The surface this antibody Fv covers on its target, a YCII-related domain-containing protein from Flavobacteriaceae, spans several strands, the face of a helix and neighbouring loops rich in charged residues. Every structure and change in binding described here is computed, not measured.

Target sequence: MRKLILLLLFPFLISAQDNAENKSQFVALYTVGNLWDKDKEPQNQPYFKEHSAFLSKLRKEETITLGARFSDTGMIVLKATDLQSAKALLHQDVAIQNGLFTVEVHPFLPFYRGCLE

Starting design: VH: QVQLVESGGGVVRPGRSLRLSCAASGFTFSDRGMNWVRQAPGKGLEWVAYIRADGKIKYYRDSVKGRFTISRDDSKNTLYLQMNSLRTEDTAVYYCARGLGEYFAPFFSPNSLDVWGLGTTVTVSS VL: DIVMTQSPLSLSVTPGEPASISCRSSQSLVGYLDLNFLDWYLQKPGHSPQLLIYLASKRFSGVPDRFSGSGSGTEYTLKISRVEAEDVGVYYCMQSVTYPKTFGQGTKLEIK

Backbone model:
Amino acid sequence: MRKLILLLLFPFLISAQDNAENKSQFVALYTVGNLWDKDKEPQNQPYFKEHSAFLSKLRKEETITLGARFSDTGMIVLKATDLQSAKALLHQDVAIQNGLFTVEVHPFLPFYRGCLE
Amino acid sequence: QVQLVESGGGVVRPGRSLRLSCAASGFTFSDRGMNWVRQAPGKGLEWVAYIRADGKIKYYRDSVKGRFTISRDDSKNTLYLQMNSLRTEDTAVYYCARGLGEYFAPFFSPNSLDVWGLGTTVTVSS
Amino acid sequence: DIVMTQSPLSLSVTPGEPASISCRSSQSLVGYLDLNFLDWYLQKPGHSPQLLIYLASKRFSGVPDRFSGSGSGTEYTLKISRVEAEDVGVYYCMQSVTYPKTFGQGTKLEIK
Repeated sequence: MRKLILLLLFPFLISAQDNAENKSQFVALYTVGNLWDKDKEPQNQPYFKEHSAFLSKLRKEETITLGARFSDTGMIVLKATDLQSAKALLHQDVAIQNGLFTVEVHPFLPFYRGCLE
Repeated sequence: QVQLVESGGGVVRPGRSLRLSCAASGFTFSDRGMNWVRQAPGKGLEWVAYIRADGKIKYYRDSVKGRFTISRDDSKNTLYLQMNSLRTEDTAVYYCARGLGEYFAPFFSPNSLDVWGLGTTVTVSS
Repeated sequence: DIVMTQSPLSLSVTPGEPASISCRSSQSLVGYLDLNFLDWYLQKPGHSPQLLIYLASKRFSGVPDRFSGSGSGTEYTLKISRVEAEDVGVYYCMQSVTYPKTFGQGTKLEIK
């Protein structure tokens, strides 16, 4: 019969600090694996679309903070709790699982600040 | 300094052949994909052909397939375009253009054209 | 083949004023890693073309920061924040997401 207004402010303590303090940076270095076919453009390799979608998802989630290539190597910088978590995350990529690429993952500790354009 | 210089243009009748050359200097030629782009008098740009750095992949626009052959000689730092069965619509300035970034697997190479030559003129007229 | 359509086909700009050129594609230019495979080139009078912008928004080395690119999918824009006399020429967009690579018709920029 009467509407009771239940505008109770319930304080939620969400610890975002645990995630921020537990996130470090890692560099991942990609080179071709055994599945790579030299007679095809990169975009036409098996699992290349899945690889593209996987990295794009991580980029949209801001897990990947930098992407580049140099010489025969593709490179990303990513956030993860620890080295094993970074490796486990990147091994969800079917391109890695099926040997289109191999990936090395290392701790990444920048010592100069700068902006890439 | 990075430089591309085309040569081999000229005036020919329809049905004849010409071979264009593009001499490259100032960079590691064998690491870059190379392109030909043409521009007819008073017209816009038209991509013609591409050859990958290792020479294993070639692409052509449809109107030149079977008539034109792109090739490279890395020992001479030279790109070529063999043009056979020339037509009046092939009349243009022909530019060679370098692909942006070194071509190495595994990742994409942007197919942008970062260095252009001065052009060589081909005129096909009766 | 992907058709690239530029507008306007010509424009006349007072020095120091901004300019904007648009480019539309008949198909999406989104490719690997969700990148936009769209370039902008300038051909100054009597010269060969030069690269200004690649991957829709990346300024090529040595290009003044008054040039900027934006857009995604099928619609792209080149902006010049303050036009200078040296910016005169014909601007082309080009897609490189598929072969054959294709250019727009060109936009001629003149100074008033």

Binder residues carry H: or L: for the heavy or light chain, each numbered sequentially, and target residues have no prefix. At the start, CDR-H3 lies across the strands around Tyr30 and Arg69. CDR-L1 follows the helix from Phe48 to Lys60, and CDR-H2 meets the loop from Lys38 to Glu41. Each round alters the best design so far, called the current lead.

Round 1 sets H:P106L with L:Y32L against the starting design, and predicted binding is far worse. H:Pro106 normally nestles among Tyr30, Thr31, Thr73 and Phe101, while L:Tyr32 lies along the helix and hydrogen-bonds to His51. Leucine supplies neither proline's rigidity nor tyrosine's ring and hydroxyl. Either loss could matter, and the variant cannot be placed reliably on the target.

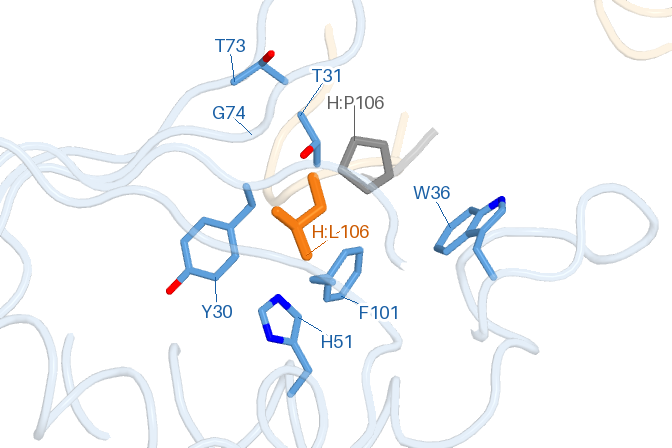
H:P106L laid onto the earlier pose near Tyr30, Thr73 and Phe101, with the old side chain gray, the new one orange and target residues blue. Dashes in these pictures mark polar contacts in a single prediction; the text goes by what most predictions agree on, which may be fewer bonds.

Round 2 pairs H:Y59F with H:F104Y, giving what is predicted to be a far worse binder. In the lead, H:Tyr59 grazes Glu41 and H:Phe104 rests against Asp72. One swap removes a hydroxyl and the other adds one, but with no trustworthy pose, contacts cannot explain so large a drop.

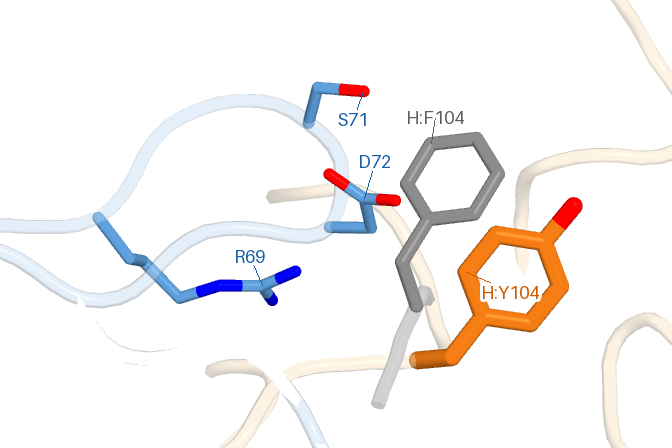
H:F104Y beside Arg69, Ser71 and Asp72.

If H:I57R and L:D34N are made, as in round 3, the binder is expected to bind far worse. H:Ile57 only brushes Asp39 and Glu41, whereas L:Asp34 hydrogen-bonds to Ser56 and forms a salt bridge with Lys60. Asparagine lacks the charge for that bridge, though the variant's placement is uncertain and the arginine may share the blame.

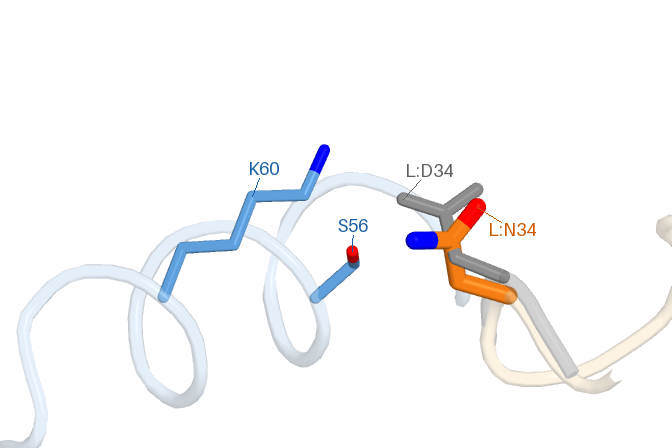
L:D34N laid onto the earlier pose, with Ser56 and Lys60.

Assuming the binder acquires L:D34G alone in round 4, the modelled complex is less stable. No dependable pose emerges, but this swap isolates the position. Glycine has no side chain to reach Ser56 or Lys60 and may loosen CDR-L1, which suggests that the aspartate helps hold the helix.

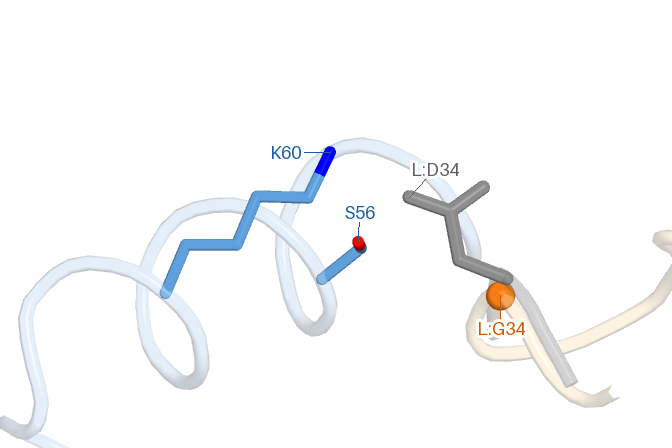
L:D34G laid onto the earlier pose, with Ser56 and Lys60.

Versus the current lead, still the starting design, round 5's H:K56D with L:S96Y is predicted to bind far worse. H:Lys56 sits just within reach of Asp39, and L:Ser96 in CDR-L3 has no lasting target contact. An aspartate could repel Asp39 and a tyrosine could crowd nearby loops, but the variant's pose is too uncertain to check either idea.

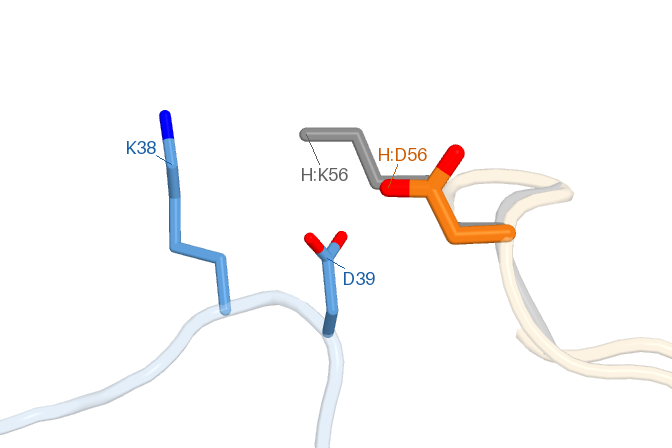
H:K56D laid onto the earlier pose, near Lys38 and Asp39.

Round 6 sets H:Y59H with L:K58R against the lead, and predicted binding is better. Where tyrosine only grazed Glu41, H:His59 hydrogen-bonds to it. In CDR-L2, L:Arg58 bonds to the backbone of Glu117, whereas lysine had no steady partner. The new bonds may outweigh the loss of H:Arg52's salt bridge with Glu41 and L:Tyr32's contacts with His51, although neither swap can be credited alone. Both are carried forward.

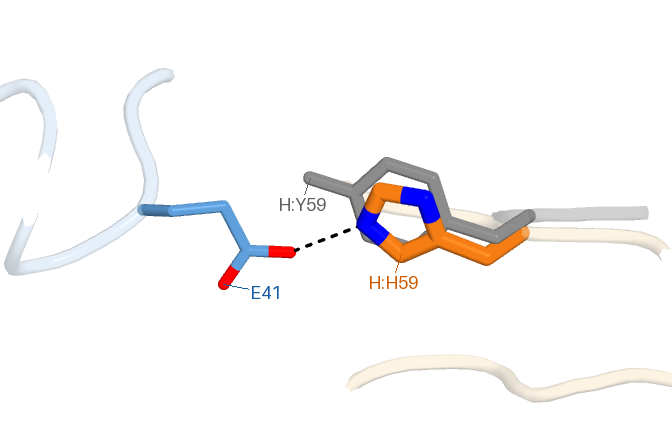
H:Y59H beside Glu41.

Round 7 brings H:I57Y, predicted to make a worse binder. Tyrosine leans on Glu41 as isoleucine does in the new lead. H:Arg52 regains its salt bridge and L:Arg58 settles against Glu117, but H:His59 loses its hydrogen bond and H:Phe104 leaves Asp72. The larger ring may disturb the arrangement around Glu41.

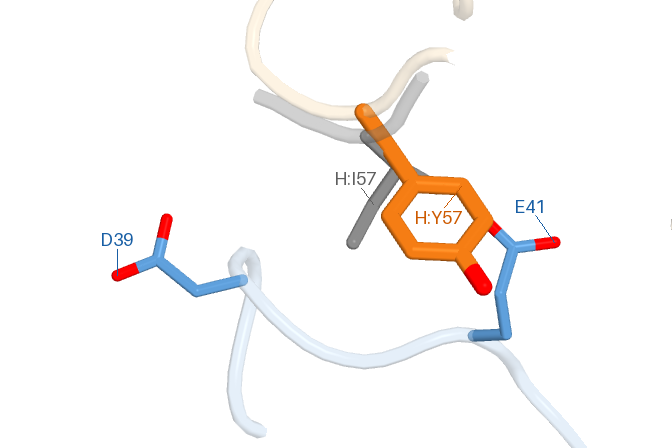
H:I57Y beside Asp39 and Glu41.

If L:Y32F and L:L35W are made in round 8, binding is expected to be far worse. In this lead L:Tyr32 rests on Phe48, and L:Leu35 skims the target's Arg59. The variant has no reliable pose, so the missing hydroxyl and the bulky tryptophan both remain possible causes.

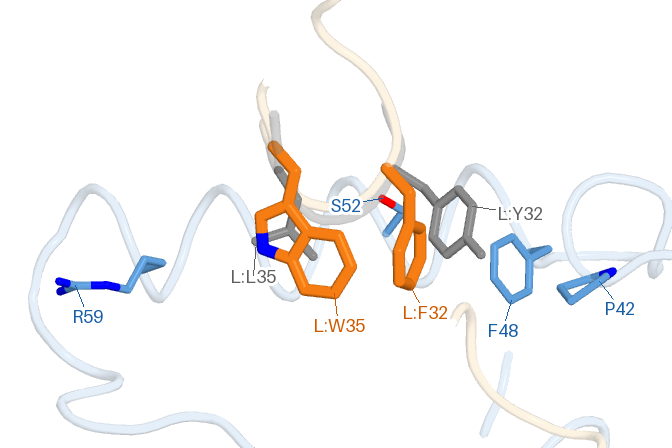
L:Y32F and L:L35W with the target's Pro42, Phe48, Ser52 and Arg59.

Assuming the binder acquires H:S109P in round 9, the complex is predicted to be far more stable. Serine's hydrogen bond to Arg69 disappears, and proline makes no steady target contact, so the benefit appears indirect. The backbones of H:Pro106 and H:Phe107 now bond to Arg69 in place of that of H:Phe108, which gains packing against Pro42. H:Phe104 gives up its packing on Asp72, and H:Ala105 its packing on Arg69. Proline restricts backbone rotation and plausibly holds CDR-H3 in a shape that suits the strands. This variant becomes the current lead.

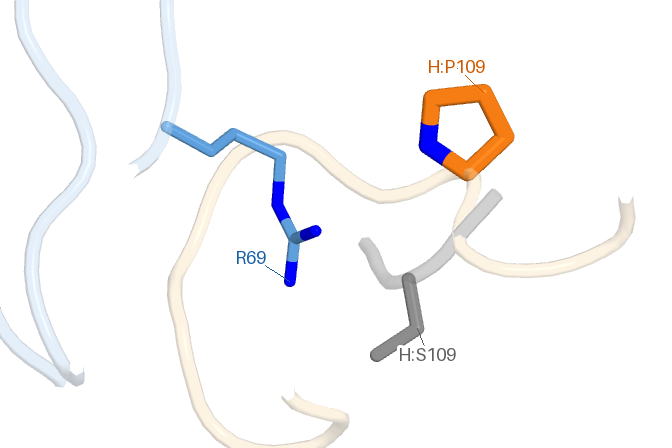
H:S109P beside Arg69.

Versus that lead, round 10's H:D54Q with H:P110D is computed to bind far worse. H:Gln54 brushes Lys38 just as the aspartate does, and neither H:Pro110 nor H:Asp110 steadily engages the target. Elsewhere, H:Pro106 and H:Phe107 lose their bonds to Arg69 and L:Tyr32 loses its bond to His51, despite added packing on Lys40 and Asp72. Removing the proline may reshape CDR-H3, though the pairing leaves this unproven.

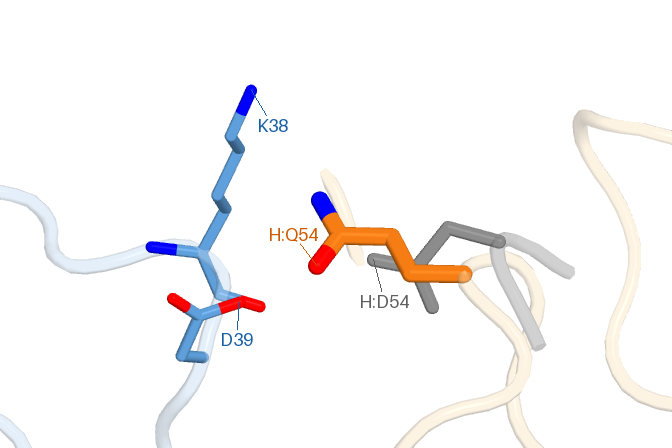
H:D54Q beside Lys38 and Asp39.

Round 11 compares H:F107M plus H:F108M with the lead, and predicted binding is worse. H:Phe107 fills a largely nonpolar site formed by Tyr30, Leu55, Arg69, Gly74, Met75 and Ile76, of which methionine keeps only Tyr30, Leu55 and Gly74. H:Met108 retains Pro42 but trades Trp36 for Phe48. The bonds from heavy-chain positions 106 and 107 to Arg69 also go. Flexible chains probably fill these spaces less well than flat, rigid rings.

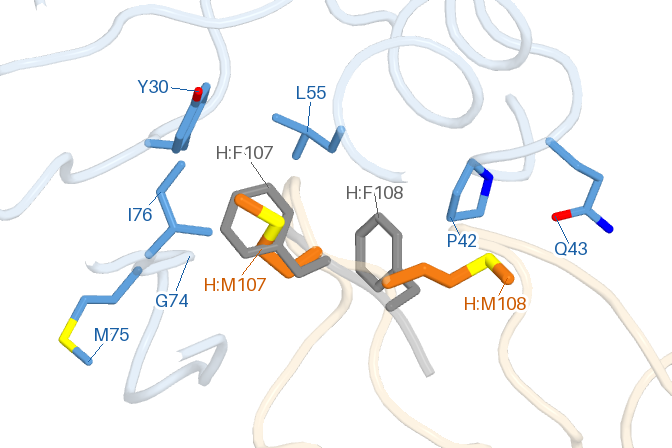
H:F107M and H:F108M among Tyr30, Pro42, Leu55, Gly74, Met75 and Ile76.

Round 12 brings H:F104L, predicted to be a roughly neutral change. Phenylalanine here only skims Val32 and Asp72, while leucine packs against Val32. An aromatic ring therefore seems dispensable at this position, but without a clear gain the lead keeps H:Phe104.

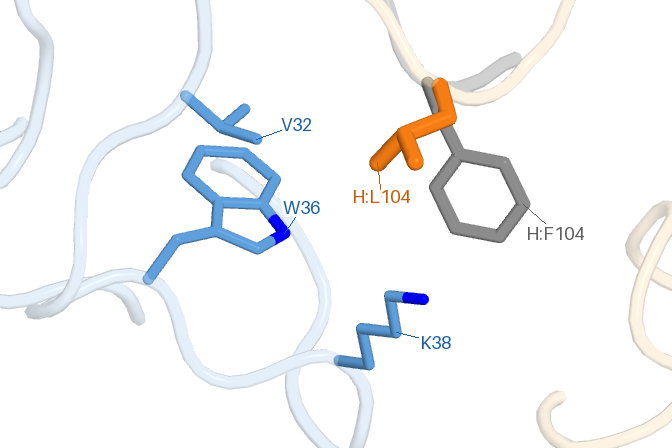
H:F104L near Val32, Trp36 and Lys38.

If L:Y32W and L:Y99F are made in round 13, the binder is expected to bind worse. In the current lead, L:Tyr32 again touches Phe48, His51 and Ser52 and hydrogen-bonds to His51. Tryptophan keeps only Phe48. L:Phe99 grazes Glu41 as its predecessor does, and L:Arg58 gains a bond to the backbone of Leu116. A poorer fit against the helix is the likelier cause, although neither swap is tested alone.

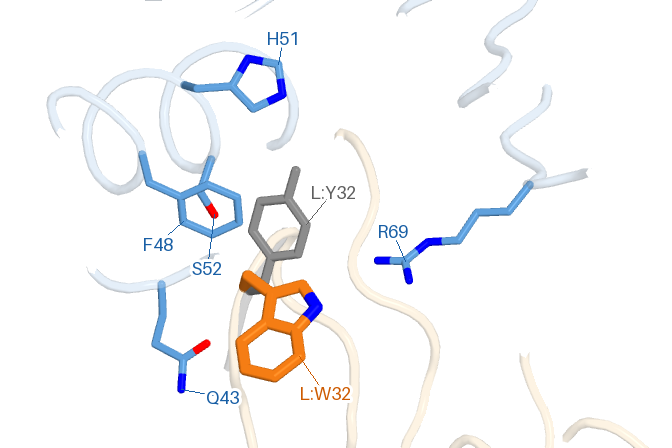
L:Y32W beside Phe48, His51 and Ser52.

Assuming the binder acquires H:G101P and H:F108S in round 14, the modelled complex is less stable. H:Pro101 makes a backbone bond to Arg69, which glycine hardly reaches, but the small, polar serine abandons the ring's packing on Trp36 and Pro42. H:Glu102 and H:Pro106 lose their bonds to Arg69, and H:Arg52 its bond to Lys40. These losses apparently outweigh the new bond, and either swap could contribute.

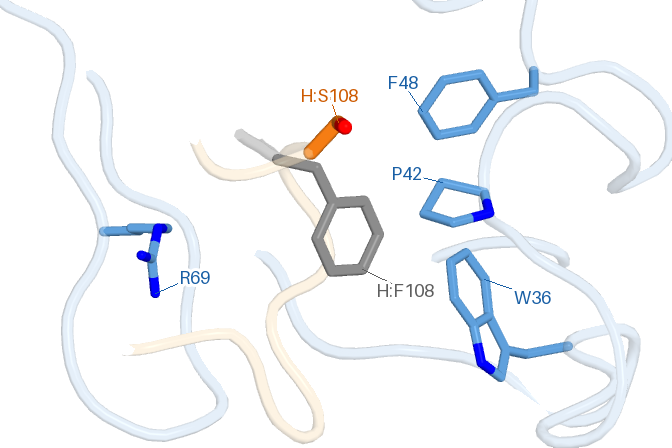
H:F108S with Trp36, Pro42, Phe48 and Arg69.

Versus the current lead, round 15's H:D54E with H:F107L is predicted to bind far worse. H:Glu54, like the aspartate, merely brushes Lys38. H:Leu107 keeps the backbone bond to Arg69, but its packing shrinks to Gly74 and Met75. Also lost are H:Pro106's bond to Arg69, L:Tyr32's bond to His51 and L:Asp34's packing on Ser56. Leucine probably underfills the phenylalanine's site, though the glutamate may play a part.

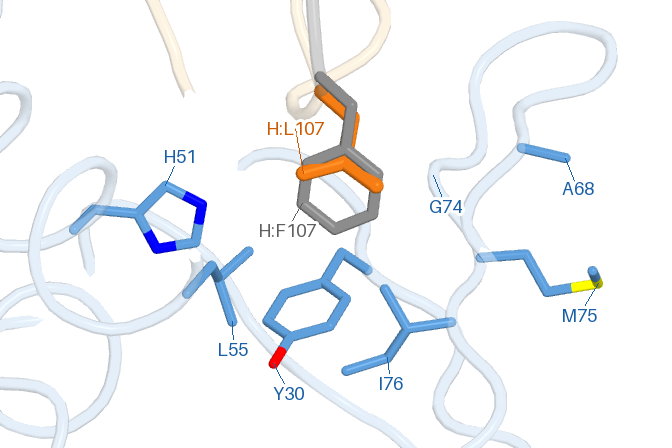
H:F107L among Tyr30, Leu55, Gly74, Met75 and Ile76.

The best design overall is that of round 9, carrying H:Y59H, H:S109P and L:K58R. It is predicted to bind far better than the start, and its interface is modelled with moderate confidence.

Final design: VH: QVQLVESGGGVVRPGRSLRLSCAASGFTFSDRGMNWVRQAPGKGLEWVAYIRADGKIKHYRDSVKGRFTISRDDSKNTLYLQMNSLRTEDTAVYYCARGLGEYFAPFFPPNSLDVWGLGTTVTVSS VL: DIVMTQSPLSLSVTPGEPASISCRSSQSLVGYLDLNFLDWYLQKPGHSPQLLIYLASRRFSGVPDRFSGSGSGTEYTLKISRVEAEDVGVYYCMQSVTYPKTFGQGTKLEIK

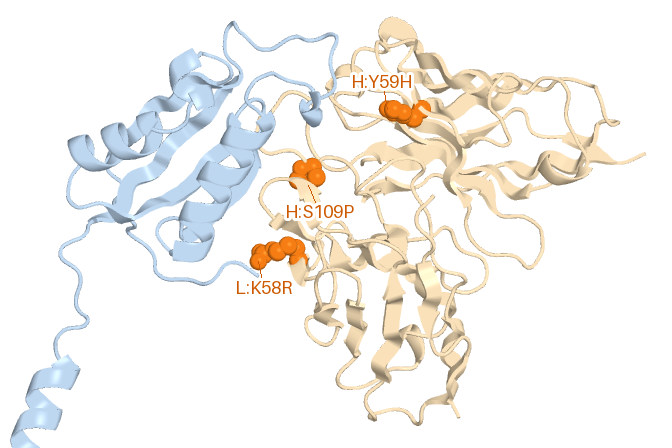
The whole final complex, with the target pale blue, the binder pale orange and side chains that differ from the start as orange spheres.

Against this target, the predictions favor a CDR-H3 that offers its backbone to Arg69, with H:Pro106 on the strands, aromatic H:Phe107 among Tyr30, Leu55 and Ile76, and H:Phe108 against Trp36 and Pro42. H:Pro109 appears to support that shape, while H:Phe104 can give way to leucine. Along the helix, they favor the ring and hydroxyl of L:Tyr32, nonpolar L:Leu33 against Leu55, and acidic L:Asp34 facing Lys60. The target's loops are best met by hydrogen-bond donors and positive charges: H:Arg52 at the backbone of Lys38 and Lys40, H:Lys56 at Asp39, H:His59 at Glu41, and L:Arg58 and L:Arg59 at Glu117.

Single swaps argue against removing the side chain of L:Asp34 or enlarging H:Ile57 to tyrosine. With less certainty, paired swaps argue against giving up the rings of H:Phe107 and H:Phe108, replacing H:Pro106 or H:Pro110, altering L:Tyr32, or placing an acid beside Asp39.